We begin with a nanobody of 114 residues, set against a bacterial CHAP domain-containing protein.

Here is the target: MPYLPQIMTPQKIVDTARKYLGQTEKNNNSGWIDPTFEAKMKAVGWSVGHSWCCYFTELVAVESFAEDADKLQAFKHLFQASCTATYANFSGSSKFKVGKVPKVGTLMVWRLGQGWKGHIGIVEEVGDGWIKTIEGNTNDQGGREGIEVARKRRRYAWTNGPGLNLVGFIYLV

And here is the starting design: DVQLQESGGGLVQAGGSLRLSCAASGSILSFYVLGWWRQAPGKEREFVARILFGTEIALADSVKGRFTISIDSAENTLALQMNRLKPEDTAVYYCFAENYDSYWGQGTQVTVSS

Folding the sequences together gives this model.
């Protein structure tokens, strides 16, 4: 048999996320300028008024797994709008692994302070002491950085302060 | 609750064509993934083709250039046109749909004789 089955790769996840760089909100969690992107976000469960960093990550994963029905079903079962609840669900699963080591194509998860709010992004590149991510909507409030799909440069550091504190990484492949 | 029903399978000579249809009890356009998987005897179910968000088509490498996937919105069906069929295309073909839940059809047998 010369042909192998279709296999999802970390690069496919990154390339999928890259397609959406520059997608921009109209205003606070009310939708996007691009109606096609808005329709996709609604299709994966986002609705007007809700933060969307988790939903954007869900969109990327759904597209990446669209040819792998078993992983798609497992992902959808575990993934929630709450980033910290999502990490907890995945850490208890046998279908996916979590960890503390950054890898390309994984989901980087943060918790805001000691509260229930969190944030999530897709790891695009791992450097010395830093991680480049592709992220939607952020919980660090205000400004243009919170309104679009954009690249961010994040410190690889474990903190326990009032801001975003690294929880870990979800390995999708 | 959505039910999916495949039709159009059967026996065909190598080089022939078949068209499979998948009817849904609800609106087929409500699903963000629609596709076909197949399972040959003794093998795991494998991806054949899917439409993502109603427009983004992907096919397995083994069927590119021979199979075409489409939505017939007038009939509320997902279709798979299979041309230049080969004995290795012999399998049960399953319709798949995903939105908030996953739905599988019951399968339709395709048998390609040499």
């Amino acid at each position: 048999m010369p042909y192998l089955p279709q296999i999802m790769t970390p690069q496919k996840i990154v390339d999928t996320a890259r397609k959406y760089l520059g997608q921009t909100e109209k205003n606070n969690n009310s939708g996007w300028i691009d109606p096609t992107f808005e329709a996709k976000m609604k299709a994966v469960g986002w609705s007007v008024g809700h933060s969307w960093c988790c939903y954007f990550t869900e969109l990327v994963a759904v597209e990446s797994f669209a040819e792998d029905a078993d992983k798609l079903q497992a992902f959808k079962h575990l993934f929630q709008a709450s980033c910290t609840a999502t990490y907890a669900n995945f850490s208890g699963s046998s279908k996916f692994k979590v960890g503390k080591v950054p890898k390309v194509g994984t989901l980087m998860v943060w918790r805001l302070g000691q509260g229930w709010k969190g944030h999530i992004g897709i790891v695009e590149e791992v450097g010395d002491g830093w991680i480049k991510t592709i992220e939607g909507n952020t919980n660090d409030q205000g400004g243009r950085e919170g309104i679009e799909v954009a690249r961010k440069r994040r410190r690889y550091a474990w903190t326990n302060g009032p801001g975003l504190n690294l929880v870990g990484f979800i390995y999708l492949v | 609750d959505v039910q999916l029903q495949e039709s159009g399978g059967g026996l065909v000579q190598a080089g022939g064509s078949l068209r499979l249809s998948c009817a849904a009890s609800g609106s087929i356009l409500s699903f963000y993934v629609l596709g076909w998987w197949r399972q040959a005897p003794g093998k795991e179910r494998e991806f054949v083709a899917r439409i993502l968000f109603g427009t983004e088509i992907a096919l397995a490498d083994s069927v590119k250039g021979r199979f075409t996937i489409s939505i017939d919105s007038a009939e509320n069906t997902l279709a798979l046109q299979m041309n230049r069929l080969k004995p290795e295309d012999t399998a049960v073909y399953y319709c798949f749909a995903e939105n908030y839940d996953s739905y599988w059809g019951q399968g339709t047998q395709v048998t390609v004789s040499s």

Residues are numbered sequentially along each chain, with no antibody scheme. The nanobody lies across a largely helical surface and the loop carrying the target's A66 and E67. All three CDRs take part, along with framework residues such as W37, F47 and W104. Every structure and every shift in binding we discuss comes from computation, and none has been checked by experiment. Each change is made on the best design so far, which we call the template.

## Design 1: Y32F

In CDR1, Y32 rests against the target's A43 and V62 and hydrogen-bonds to K76. Y32F removes its hydroxyl. Predicted binding is greatly reduced. The ring still meets A43 and V62, but the bond to K76 is gone, which suggests that this polar link matters a great deal.

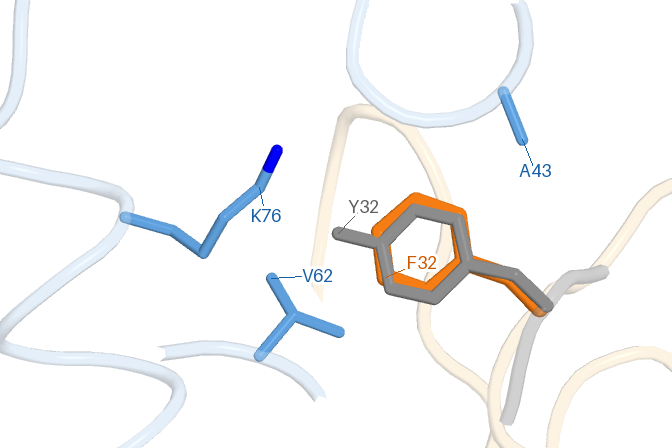
Y32F beside target A43, V62 and K76, with the old side chain gray, the new one orange and target residues blue. Only one of the repeated predictions is pictured each time, with dashes for its possible hydrogen bonds; the text counts only contacts that most of the models share.

## Design 2: L52I

L52, in CDR2, lies against the target's E63 and A66. With L52I, predicted binding is sharply reduced, and the nanobody can no longer be placed reliably. Isoleucine is the same size but branches nearer the backbone, so shape is the likely problem.

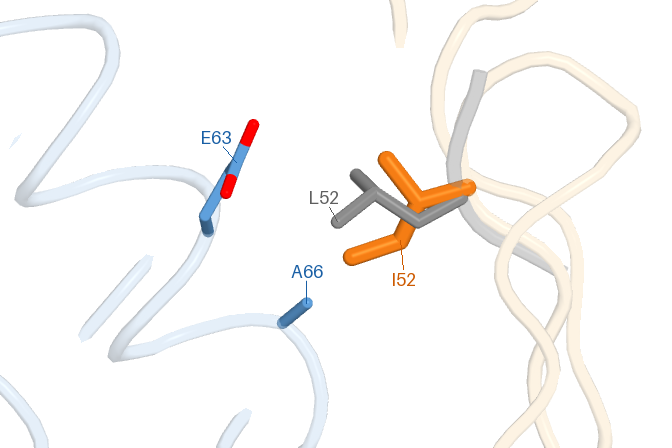
L52I laid onto the template's pose, with target E63 and A66.

## Design 3: F96L

Over in CDR3, F96 covers the target's A69 and L72. F96L trades its ring for a smaller hydrophobic group. Predicted binding is strongly reduced. No dependable pose emerges, perhaps because leucine cannot cover as much of that helix.

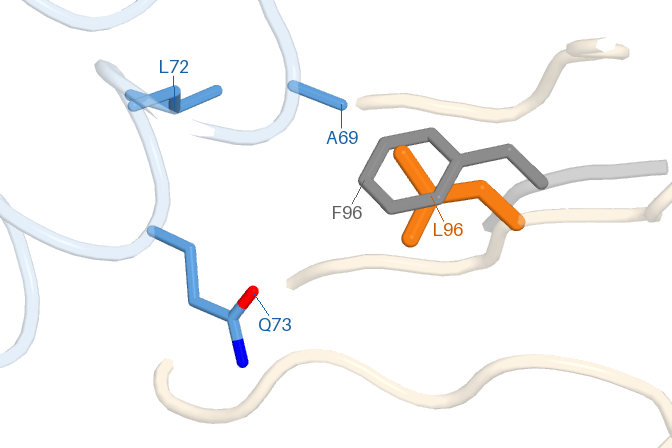
F96L near target A69, L72 and Q73.

## Design 4: R50Q

R50 of CDR2 touches the target's A66 and forms a salt bridge with E67. R50Q makes it shorter and neutral, leaving predicted binding greatly reduced. The pose becomes uncertain. Glutamine cannot make a salt bridge, which plausibly contributes.

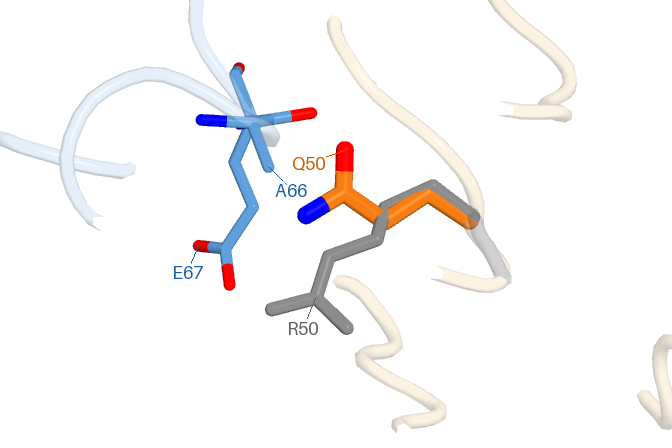
R50Q overlaid on the template's pose, with target A66 and E67.

## Design 5: S102G

S102 in CDR3 leans on the target's Q73, and S102G takes its side chain away. Predicted binding is improved. The backbone at this position now hydrogen-bonds to Q73, possibly because glycine lets the loop settle closer. We carry S102G forward in the template.

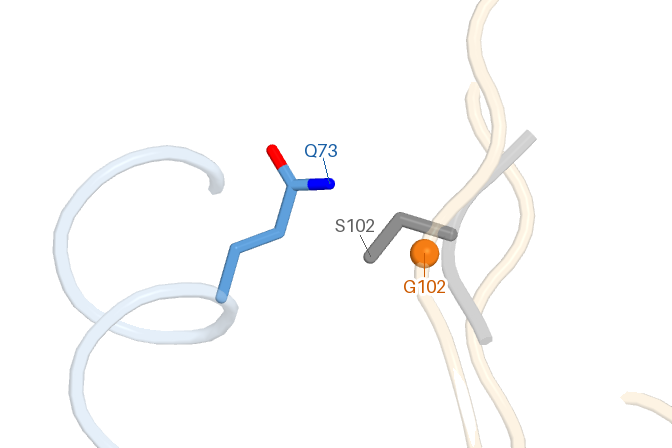
S102G next to target Q73.

## Design 6: F53Y

The CDR2 residue F53 nestles among the target's K40, A43, L59 and E63. F53Y adds a hydroxyl to its ring. Here predicted binding is heavily reduced. Tyrosine gains a hydrogen bond to E63 but loses touch with the target's L59. The new bond apparently cannot make up for a poorer hydrophobic fit.

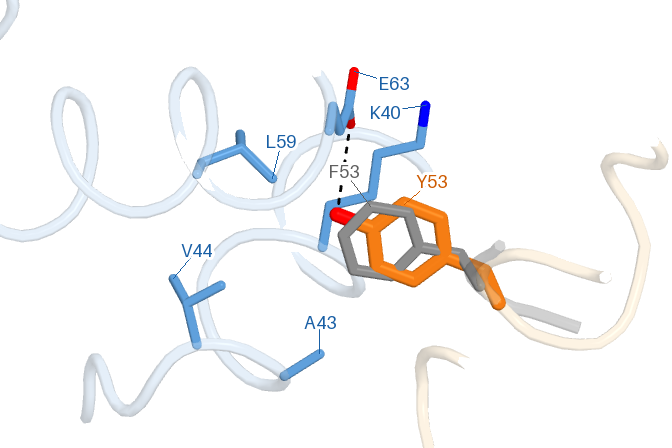
F53Y among target K40, A43, V44, L59 and E63.

## Design 7: F96L with G102

We return to F96L, now on a template where F96 reaches the target's Q73 as well as A69 and L72. Predicted binding is reduced. Leucine only grazes A69. Elsewhere, the binder's V33 loses contact with L72, and its G102 and W104 lose hydrogen bonds to Q73. The ring seems to help hold its neighbours in place.

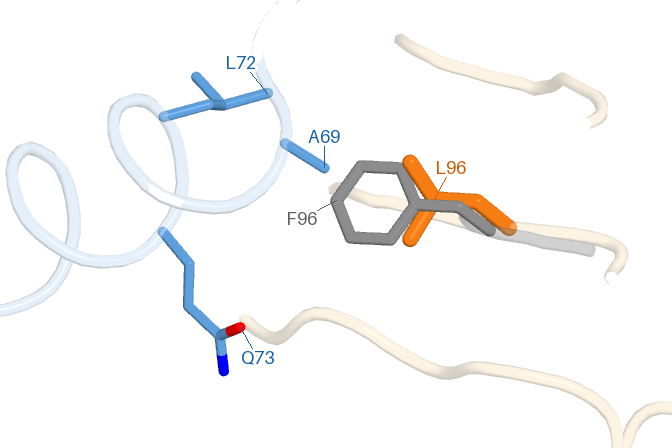
F96L with target A69, L72 and Q73.

## Design 8: F53L

F53L puts a smaller, still nonpolar side chain where the ring meets the target's K40, A43, L59 and E63. This leaves predicted binding sharply reduced, with no trustworthy pose. Hydrophobic character alone is probably not enough to fill this site.

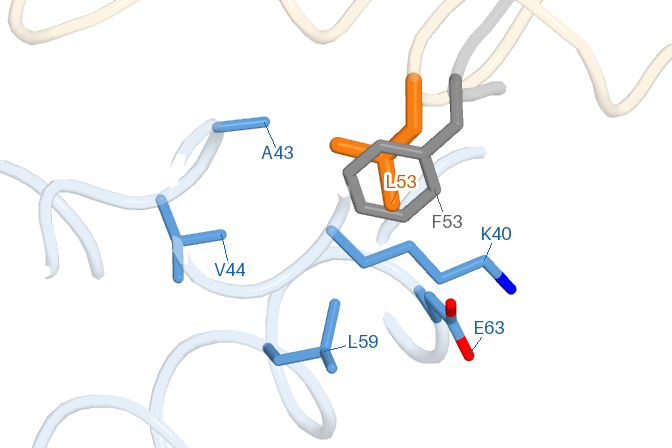
F53L beside target K40, A43, V44, L59 and E63.

## Design 9: L52F

Next door, L52F enlarges the leucine that sits on the target's E63 and A66. Predicted binding is reduced by a wide margin, and the placement is unclear. A rigid ring may crowd the site. Together with L52I, this points to a preference for leucine's particular shape.

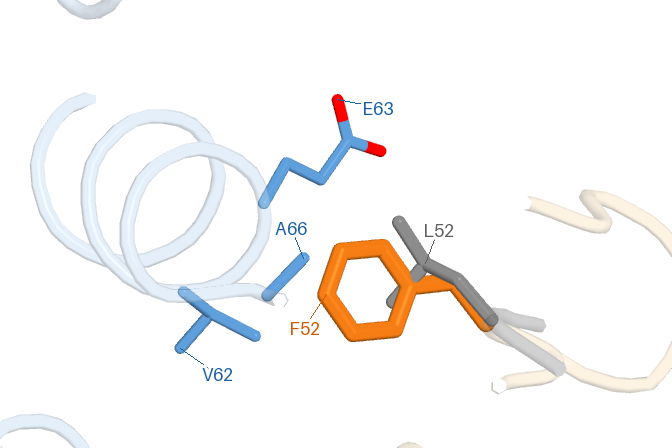
L52F near target V62, E63 and A66.

## Design 10: F53D

F53D brings a short, acidic side chain to the position facing the target's K40, A43, L59 and E63. Predicted binding is greatly reduced. We have no reliable pose, but losing the ring and placing a negative charge near E63 could outweigh any attraction to K40.

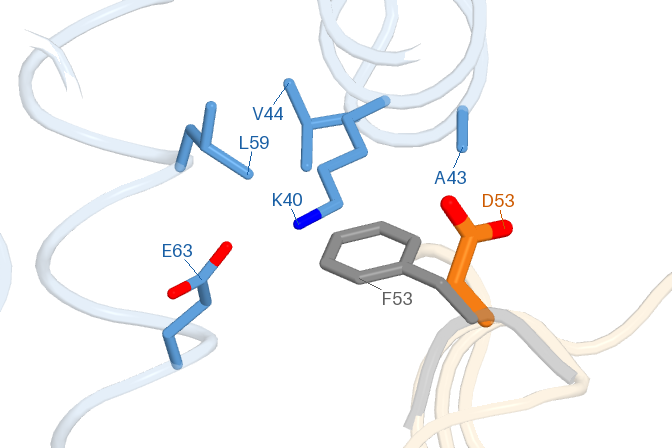
F53D laid onto the template's pose, with target K40, A43, V44, L59 and E63.

## Design 11: L59N

The binder has its own L59, in CDR2, which just brushes the target's Q6. After the polar change L59N, predicted binding is essentially unchanged. Asparagine makes no lasting contact with the target, and there was probably little to lose. The template keeps leucine.

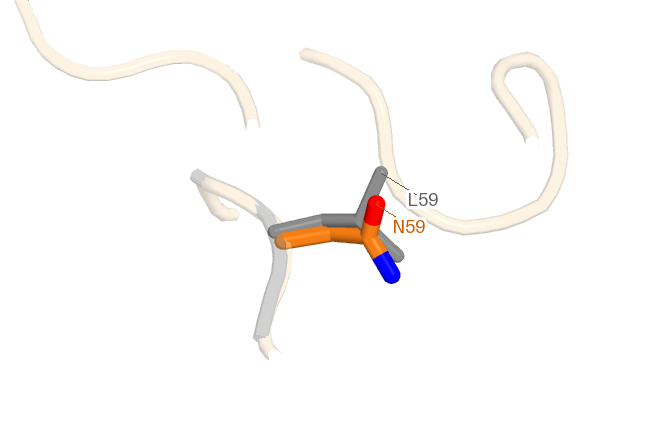
L59N, with no target residue close enough to be drawn.

## Design 12: R50K

R50K keeps the positive charge of the arginine that touches the target's A66 and pairs with E67. Predicted binding is strongly reduced, and no clear pose is found. So charge alone seems insufficient. Arginine's longer reach and flat, hydrogen-bonding tip may both count.

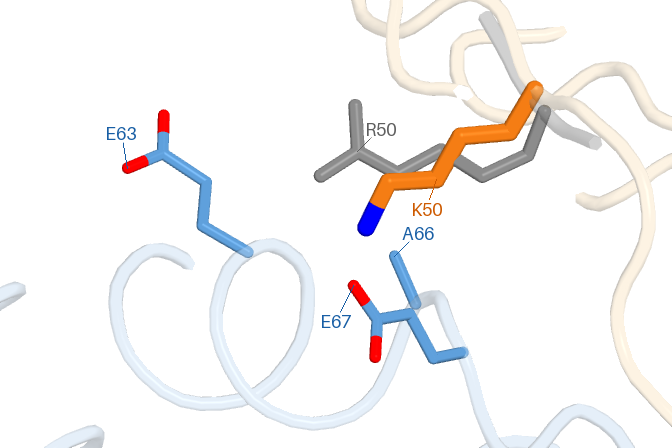
R50K alongside target E63, A66 and E67.

## Design 13: E98G

In CDR3, E98 rests on the target's L72. When E98G removes that side chain, predicted binding is reduced. Glycine makes no consistent target contact. The binder's Y100 gains a hydrogen bond to the backbone of target G45, while G102 loses its bond to target Q73, suggesting that the loop rearranges at a net cost.

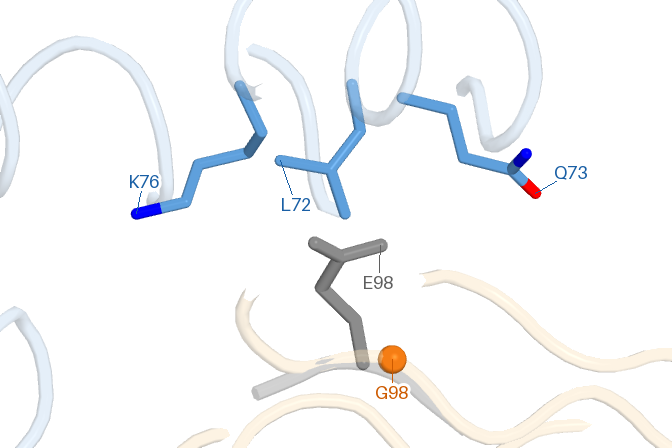
E98G near target L72, Q73 and K76.

## Design 14: V33L

V33, in CDR1, contacts the target's L72, and V33L lengthens it by one carbon. With this change, predicted binding is improved. Leucine lies against the target's A66 instead, and the binder's Y32 gives up a contact with target V44. The longer side chain may fill the space beside A66 more snugly. V33L joins S102G in the template.

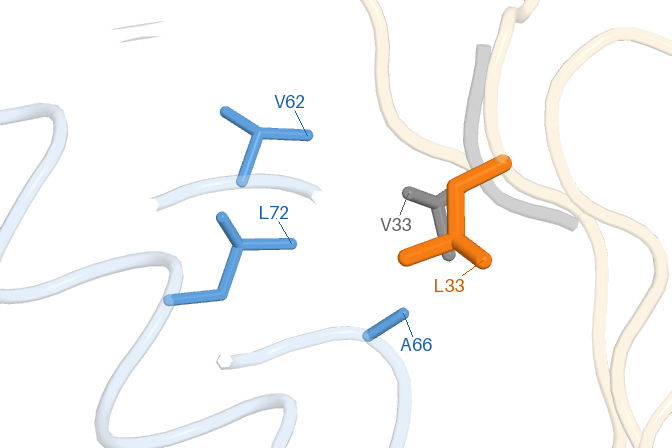
V33L with target V62, A66 and L72.

## Design 15: R50Y

R50Y puts an uncharged aromatic in place of the arginine that lies along the target's A66 and bridges to E67. Predicted binding is heavily reduced, and the pose is uncertain. Bulk and a hydroxyl appear to be no substitute for arginine's pairing with glutamate.

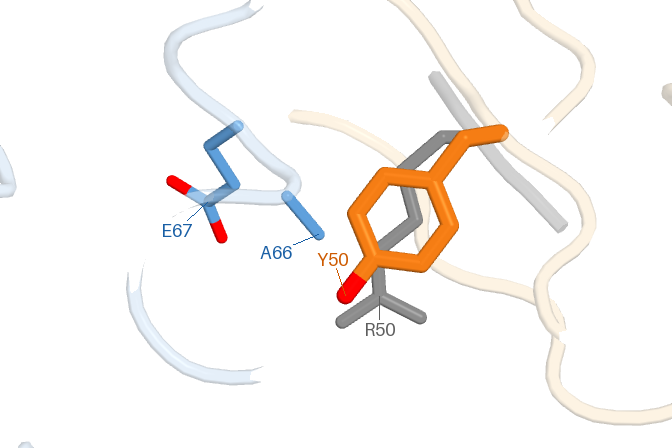
R50Y beside target A66 and E67.

## Design 16: Y100N

In the template, Y100 of CDR3 only skims the target's G45 and K76. Y100N swaps its ring for a small amide. Predicted binding stays about the same. Asparagine makes similarly faint contact with the target's V44 and K76, so the ring probably contributes little. The template retains tyrosine.

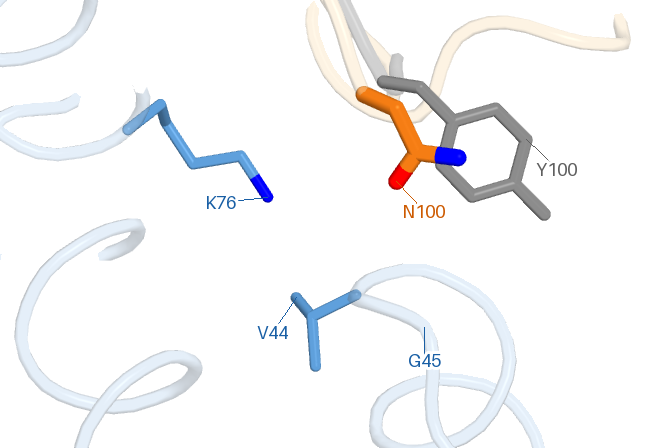
Y100N near target V44, G45 and K76.

## Design 17: L33F

L33F enlarges the CDR1 leucine that now rests on the target's A66. Predicted binding is greatly reduced, and the nanobody has no dependable placement. Comparing valine, leucine and phenylalanine suggests a space with room for leucine but not for a ring.

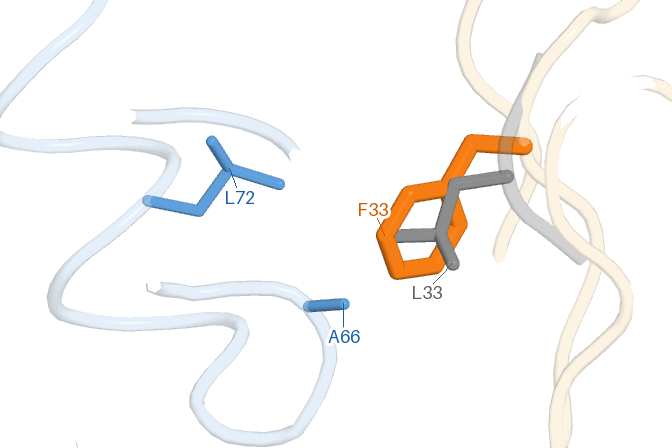
L33F with target A66 and L72.

## The best design and what this target favors

The best design overall is design 14, which carries V33L and S102G: DVQLQESGGGLVQAGGSLRLSCAASGSILSFYLLGWWRQAPGKEREFVARILFGTEIALADSVKGRFTISIDSAENTLALQMNRLKPEDTAVYYCFAENYDGYWGQGTQVTVSS

Its predicted binding is greatly improved over the start, and its interface is modelled with confidence. The target's Q73 is held by the binder's F96 and W104, although the G102 backbone bond seen earlier is no longer among the main contacts.

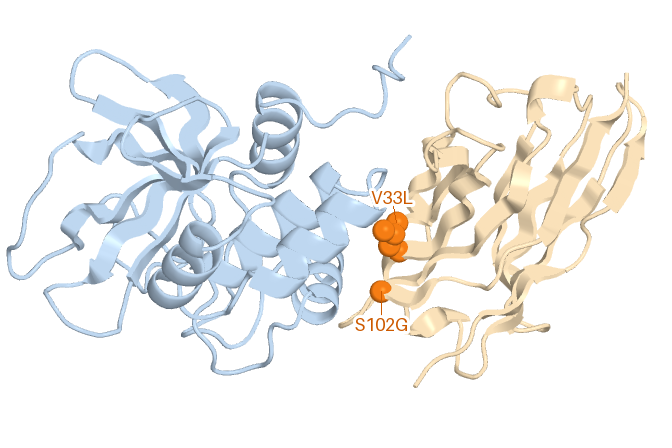
The whole final complex, with the target pale blue, the binder pale orange and the side chains that differ from the start as orange spheres.

So what does this target want? In CDR2, the predictions favor arginine at 50 to pair with target E67, leucine at 52 against E63 and A66, and phenylalanine at 53 reaching target L59. In CDR1, they favor tyrosine at 32, with its hydroxyl for target K76, and a mid-sized leucine at 33. In CDR3, they favor a ring at 96 over target A69, glutamate over glycine at 98, and glycine over serine at 102. The framework aromatics also line the interface, but were never varied.

Binder positions 59 and 100 accept asparagine with little predicted effect. What the predictions discourage is a ring at 33 or 52, a polar or smaller residue at 53, and even conservative swaps at 32, 50 and 52, where exact shape and hydrogen bonding appear to matter as much as chemical class.